# A helical minibinder on the sheet face of Cas2

The surface covered in this design belongs to the CRISPR-associated endoribonuclease Cas2. It consists of β-strands bearing leucines and a tryptophan, with polar residues alongside and a helical stretch nearby. A minibinder of 63 residues lays two helices across it.

Target sequence: MPRLLQDPRKAGHPILVLYDVGDDKCRTKVMTACKDYGLGRWQYSAYHGRLTGAARRELEIRLEKAMGASPGLIAILQLEQWQLDDATLIVGEAKNG

Starting binder sequence: MSREARRELRRLKYIYRIFLEVYEGLDRRGDDGEIRMIKRLLEKDIPRTYREIVEILEEDARS

A model of the two together, with the target as the first chain:
């Protein structure tokens, strides 16, 4: 069943996955893992989507396995909702002073 | 400009803005090794995204 049938407003936090993995086989495993967890490609080496904490932990484990001992970098960042908006609604801005 | 090009342009501008905001937030936190590594990833994606935006605008100007 395609993930497009799930309600996109369901629980979960916006995350951004960035990576730099030179080995073609490892890079393909990283890309496939991101896609399998419903993340969409934003750029060559950047995937974004919403994940629950449990799904994120599962993805982290899978990404570690996919990279194994290969050289590279994978960063998983949790975005804030205000970063996703057009920056016209700022509430509690002192949090990031 | 076609509907598809307008949609892609809006999508790319949104992505570009988010990448810049993430980069700026990391930049304010300093330049330790972990932050620097993440910033380097964005330093690839930011100019690539900008170039894709420019390509759409240049293609539209020729039409």
């Amino acid at each position: 069943m395609p993930r497009l049938l799930q309600d996109p407003r369901k629980a979960g936090h916006p995350i951004l996955v960035l990576y730099d993995v030179g080995d073609d086989k490892c890079r393909t495993k990283v890309m496939t893992a991101c896609k399998d967890y419903g993340l969409g490609r934003w750029q060559y080496s950047a995937y974004h989507g919403r994940l629950t904490g449990a799904a994120r932990r599962e993805l982290e484990i899978r990404l570690e396995k996919a990279m194994g001992a290969s050289p590279g970098l994978i960063a998983i960042l949790q975005l804030e909702q205000w970063q996703l908006d057009d920056a016209t609604l700022i509430v509690g801005e002192a949090k990031n002073g | 400009m076609s509907r598809e090009a307008r949609r892609e342009l809006r999508r790319l501008k949104y992505i570009y803005r988010i990448f810049l905001e993430v980069y700026e937030g990391l930049d304010r936190r300093g330049d330790d090794g972990e932050i620097r590594m993440i910033k380097r990833l964005l330093e690839k994606d930011i100019p690539r995204t900008y170039r894709e935006i420019v390509e759409i605008l240049e293609e539209d100007a020729r039409s």

On binder helix 1, Y14, I15, I18 and F19 gather around target W42, while R11 hydrogen-bonds to the backbone of target R41. On helix 2, M37, I38, L41 and L42 cover target L18, L73 and L77. Further along, binder K44 forms a salt bridge with target D20, and binder T49 and E52 hydrogen-bond to target Q43.

All structures here are predicted, and each effect reflects a computed assessment of the interface rather than a measurement. Every trial makes one or more swaps in the best design so far and is compared with it.

## Around target Q43, L18 and W42

Trial 1 makes the swap D45N on helix 2, and the design ranks higher. Binder D45 rests against target Q43, whereas the asparagine only grazes target L18, Q43 and A46. Closer packing therefore does not explain the gain. More plausibly, a neutral amide is cheaper than a carboxylate to shield from water beside a nonpolar patch. N45 is carried forward.

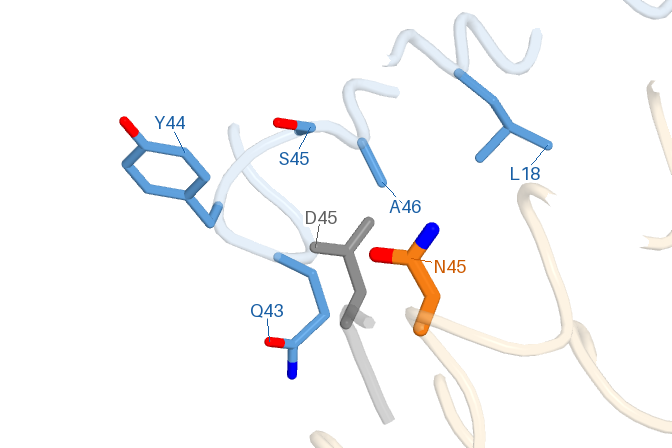
Binder swap D45N, with the old side chain in gray, the new one in orange and target L18, Q43, Y44, S45 and A46 in blue. These views use one predicted model apiece and draw its polar contacts as dashes; the text follows the consensus of the predictions, so the two can differ.

Trial 2 combines L42M with K44R and is predicted to bind far worse. Beforehand, binder L42 lies against target L18 and binder K44 pairs with target D20. Afterwards, the binder cannot be placed reliably. Both swaps preserve chemical class but alter shape, which suggests a closely fitted site, although either could be responsible. Neither is kept.

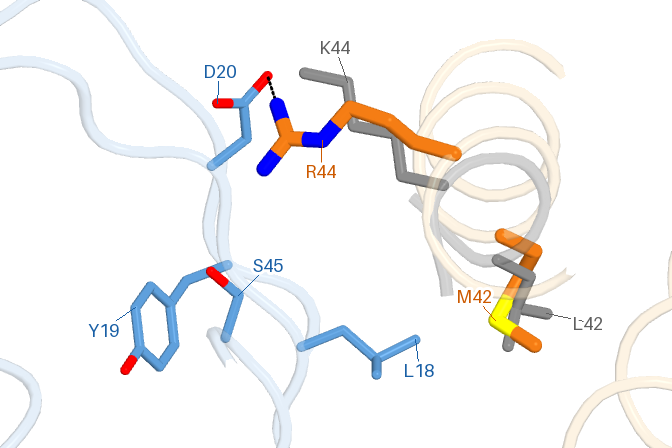
Binder swaps K44R and L42M beside target L18, Y19, D20 and S45.

With Y14A and L42I, trial 3 ranks far lower. Binder Y14 had been touching target W42, A87 and T88, and binder L42 target L18, but the variant has no dependable position on the target. Alanine removes a broad aromatic surface, and isoleucine moves a branch next to the backbone. Either might spoil the packing, and both are dropped.

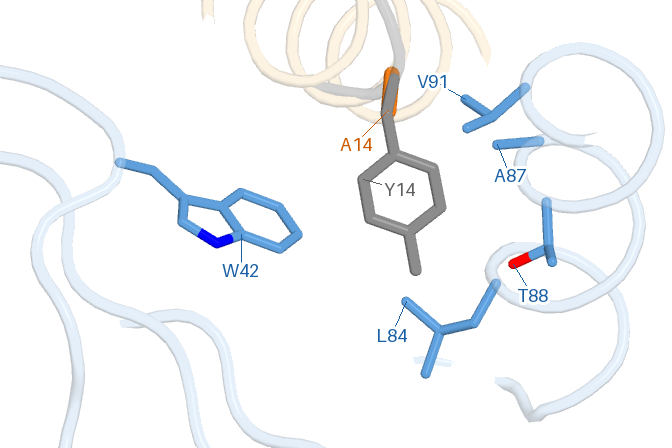
Binder swap Y14A, overlaid on the earlier design's pose, near target W42, L84, A87, T88 and V91.

Trial 4 introduces I18V and P47A, which together are predicted to bind better. Where binder I18 met target W42, the smaller valine also meets L84 and A87. Binder R10 gains packing and a backbone hydrogen bond at target I90, and binder V22 reaches target L79. Meanwhile, binder M37 loosens from target L73, and binder L41 from target Y19.

Position 47 makes no lasting target contact in either form, but replacing a proline restores a backbone NH and may regularize helix 2. That, the smaller valine, or both could let the binder settle differently. Both swaps are kept.

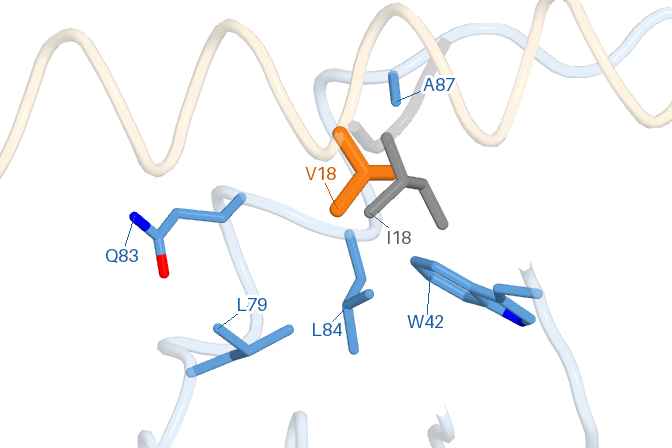
Binder swap I18V among target W42, L79, Q83, L84 and A87.

## Helix 1 and the target's helical edge

Trial 5, with R10Q and R17F, ranks about the same. Binder Q10 keeps the arginine's contact with target V91 but gives up its packing and hydrogen bond at I90. Binder F17 adds target I90 to the A87 contact that R17 made, while binder Y14 leaves target L89. Gains and losses may cancel, or this edge may matter little. The best design so far is unchanged.

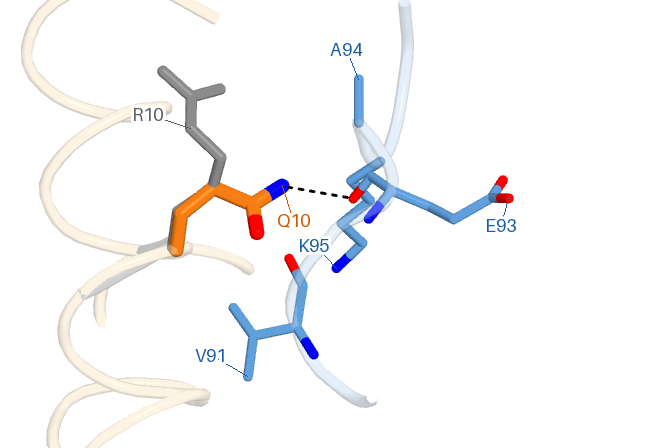
Binder swap R10Q near target V91, E93, A94 and K95, with the old binder overlaid on the new pose.

The swap in trial 6 is L12N, and predicted binding hardly changes. Leucine and asparagine alike only brush target Q43, so the position seems too peripheral for polarity to count. Packing of binder R10 on target I90 and of binder Y14 on target L89 disappears without evident cost. L12 stays.

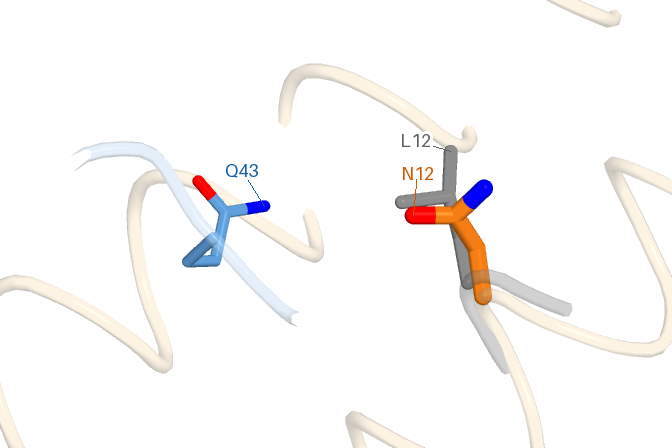
Binder swap L12N next to target Q43.

Trial 7 brings together Y14F, E21S, M37R and E52Q, and the result ranks higher. Binder F14 holds on to target W42 but loses the tyrosine's contacts with A87 and L89 and its hydrogen bond to the L84 backbone. Binder E21 sat near the like charge of target D86, whereas serine rests against target Q83. Binder R37 lies along target L73, which methionine only skimmed, and binder Q52 preserves the hydrogen bond to target Q43.

Elsewhere, binder I38 and L41 pick up target A75 and Y19, while binder R10 and V22 release target I90 and L79. Relief of charge repulsion is a plausible contributor, but no swap can be credited alone. All four are carried forward.

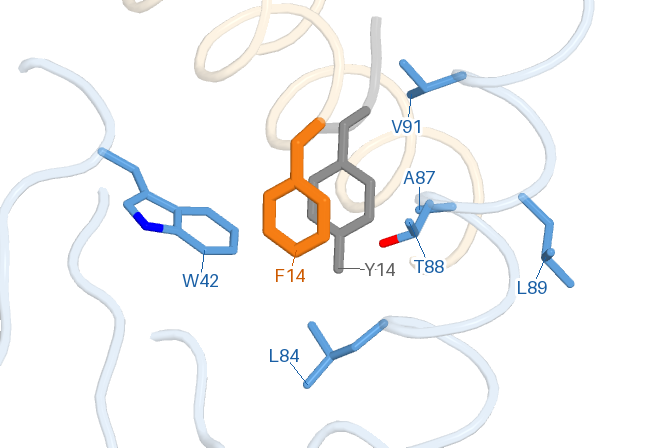
Binder swap Y14F among target W42, L84, A87, T88, L89 and V91.

## The strands beneath both helices

In trial 8, R11L, L12V and I15T give a design predicted to bind far worse. Leucine cannot supply the side-chain hydrogen bond from binder R11 to the backbone of target R41, and neither L11 nor V12 stays in contact with the target. Binder T15 still touches target W42, though with less nonpolar surface than isoleucine. Binder V18 loses target L84, while binder R48 gains target Y44. The missing hydrogen bond and poorer cover for the tryptophan are likely causes. The swaps are discarded.

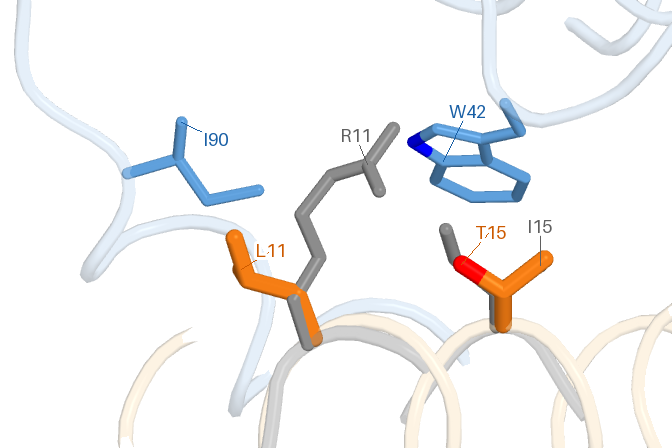
Binder swaps R11L and I15T near target W42 and I90, with the old binder overlaid on the new pose.

Trial 9 alters helix 2 with R37E, L41V and L42Y, and ranks far lower. Binder L41 had spanned target L18, Y19, D20 and L73, flanked by binder R37 on L73 and binder L42 on L18. The variant's placement is too uncertain to read new contacts from. Valine may be too short, tyrosine too bulky, or glutamate unwelcome on a face carrying target D20. None is retained.

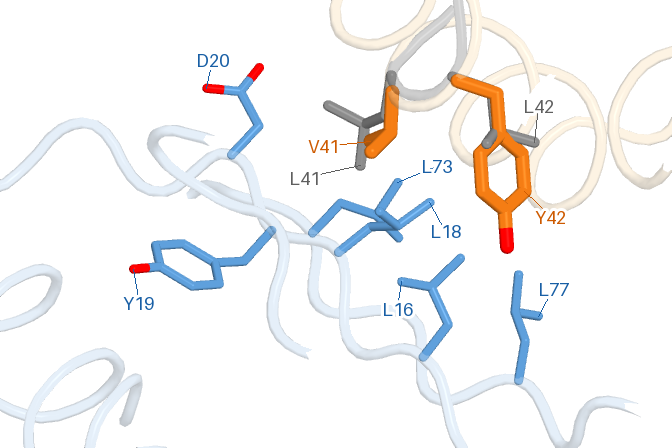
Binder swaps L41V and L42Y, overlaid on the earlier design's pose, with target L16, L18, Y19, D20, L73 and L77.

## From target L77 to V91

R17K, in trial 10, leaves the ranking essentially level. Binder R17 touches target A87 and I90, while lysine touches only I90. Both offer a long aliphatic stem with a positive tip, which may make them interchangeable here. The best design so far keeps its arginine.

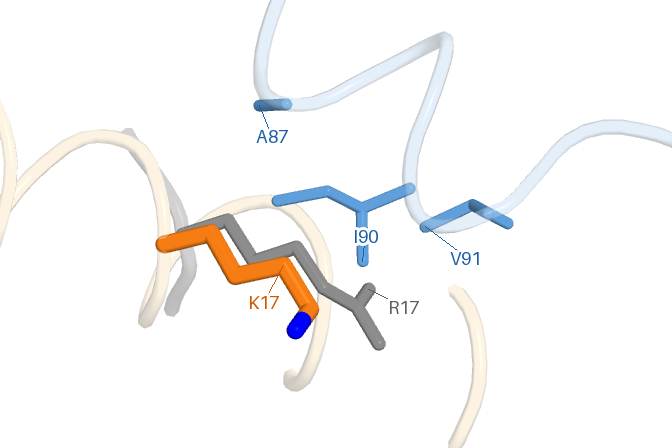
Binder swap R17K beside target A87, I90 and V91.

Trial 11 applies R17H, G25S and L26Y, and the design is predicted to bind better. Binder H17 maintains the contacts with target A87 and I90. Binder positions 25 and 26 previously had no regular partner, but S25 now lightly meets target Q83 and Y26 lies against target L77. Binder R10 and V22 regain target V91 and L79, as binder I38 and L41 let go of target A75 and Y19. The tyrosine's added cover of the leucine patch is an appealing explanation, though it is not tested alone. All three swaps are adopted.

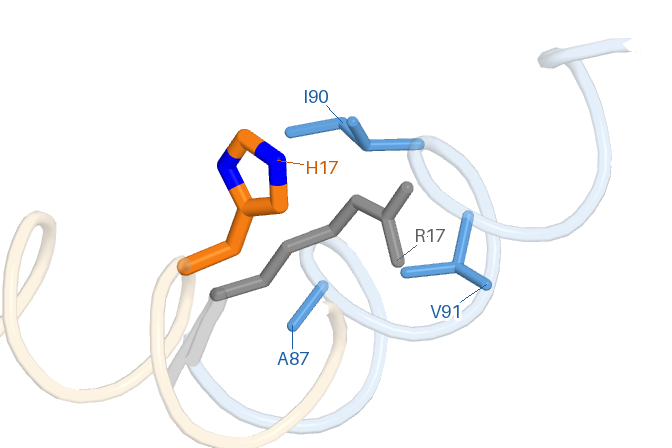
Binder swap R17H beside target A87, I90 and V91.

The pair V18L and N45P makes trial 12 rank lower. Binder L18 adds target A87 to the valine's W42 and L84, and binder P45 presses on target Q43 and A46, which asparagine only grazed. Binder L41 also gains target Y19 and A75. However, binder F14, S21 and V22 lose target L84, Q83 and L79, respectively. The larger residue at 18 may prop helix 1 away, or proline may distort helix 2. This echoes trial 4, but again the two effects cannot be separated. V18 and N45 remain.

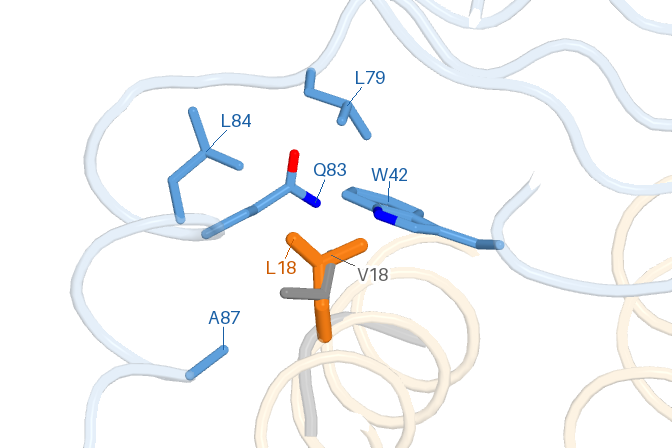
Binder swap V18L among target W42, L79, Q83, L84 and A87.

Trial 13 tests K13R, which is predicted to bind about equally well. Arginine turns a glancing contact with target V91 into firmer packing. As in trial 5, rearranging contacts at this edge appears to count for little, and the swap is not taken up.

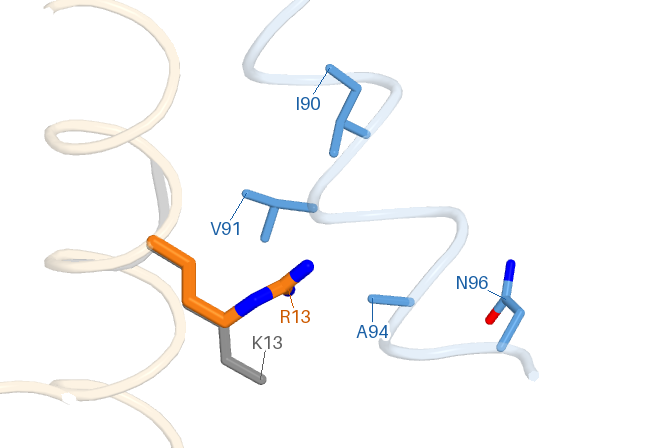
Binder swap K13R near target I90, V91, A94 and N96.

## Target R41 to Q43 and the neighboring leucines

Carrying R11E and F14E, the design in trial 14 ranks far lower. Binder E11 loses the hydrogen bond to target R41, as expected if the partner is a backbone carbonyl that needs a donor. Binder F14 had nestled among target W42, L84, A87 and T88, but glutamate abandons them and touches target P2. Binder H17 also loses target I90. A carboxylate probably suits neither site, though their shares of the loss are unknown. Both swaps are rejected.

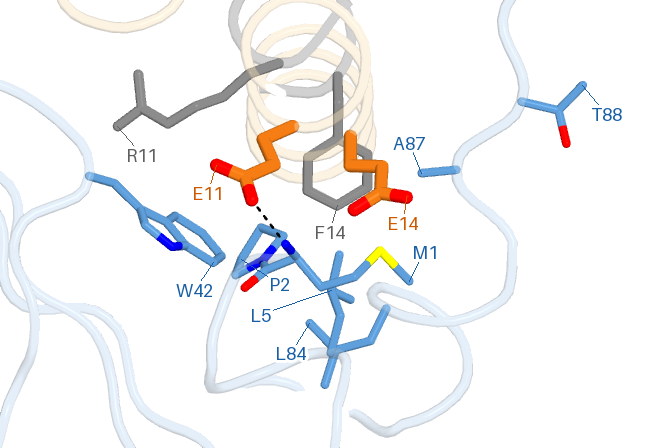
Binder swaps F14E and R11E with target M1, P2, L5, W42, L84, A87 and T88.

Trial 15 pairs R37E with T49F and is predicted to bind much worse. Binder R37's contact with target L73 and binder T49's hydrogen bond to target Q43 both vanish, and neither replacement finds a steady partner. The binder shifts, separating its R10, R11 and F19 from target V91, R41 and Q43. Either the reversed charge or a large ring in place of a small hydroxyl-bearing side chain could drive that movement. The best design so far stands.

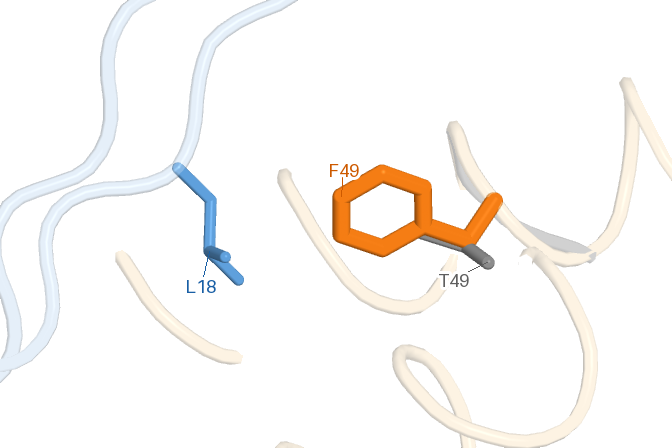
Binder swap T49F with target L18, the old binder overlaid on the new pose.

In trial 16, I15M, S25L and L42W rank far lower together. The original binder residues touch target W42, Q83 (faintly) and L18, respectively, and no trustworthy arrangement emerges once they are replaced. Tryptophan may overfill the space above target L18, but the other swaps could contribute. None is kept.

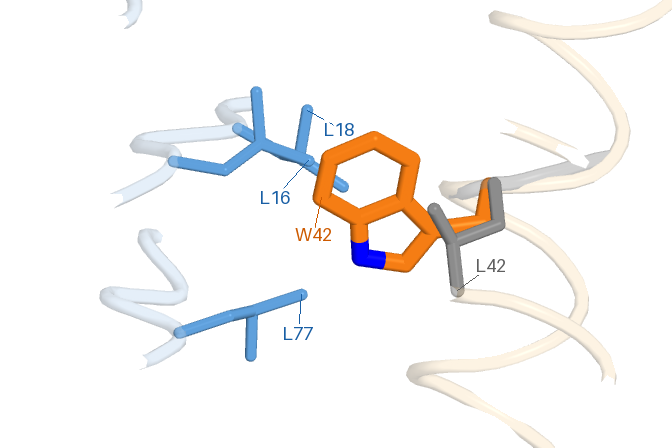
Binder swap L42W, overlaid on the earlier design's pose, with target L16, L18 and L77.

## The whole interface

The overall best is the design from trial 11, which ranks far higher than the start. It carries Y14F, R17H, I18V, E21S, G25S, L26Y, M37R, D45N, P47A and E52Q.

Final binder sequence: MSREARRELRRLKFIYHVFLSVYESYDRRGDDGEIRRIKRLLEKNIARTYRQIVEILEEDARS

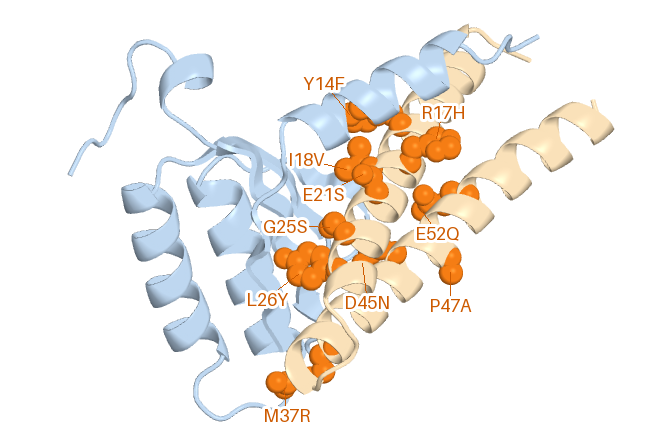
The final complex, with Cas2 in pale blue, the binder in pale orange and side chains that differ from the start as orange spheres.

The predictions favor a binder that covers both the tryptophan and the leucine patch of Cas2. Target W42 is served by an aromatic ring at binder position 14, nonpolar I15 and F19, and a compact valine at 18. Target L18, L73 and L77 take binder I38, L41 and L42, with R37 and Y26 extending the cover. Every variant that replaces L42 ranks far lower, although each carries other swaps too.

Around that core, the favored designs keep a hydrogen-bond donor at binder position 11 for the backbone of target R41, lysine at 44 for target D20, and polar side chains at 49 and 52 for target Q43. Neutral asparagine is preferred to aspartate at binder position 45, the only gain traced to a single swap. Binder positions 10, 12, 13 and 17 appear more tolerant.

On the evidence of combined swaps, the predictions argue against acidic residues at binder positions 11, 14, 21 and 37, proline within helix 2, and bulky rings at 42 or 49.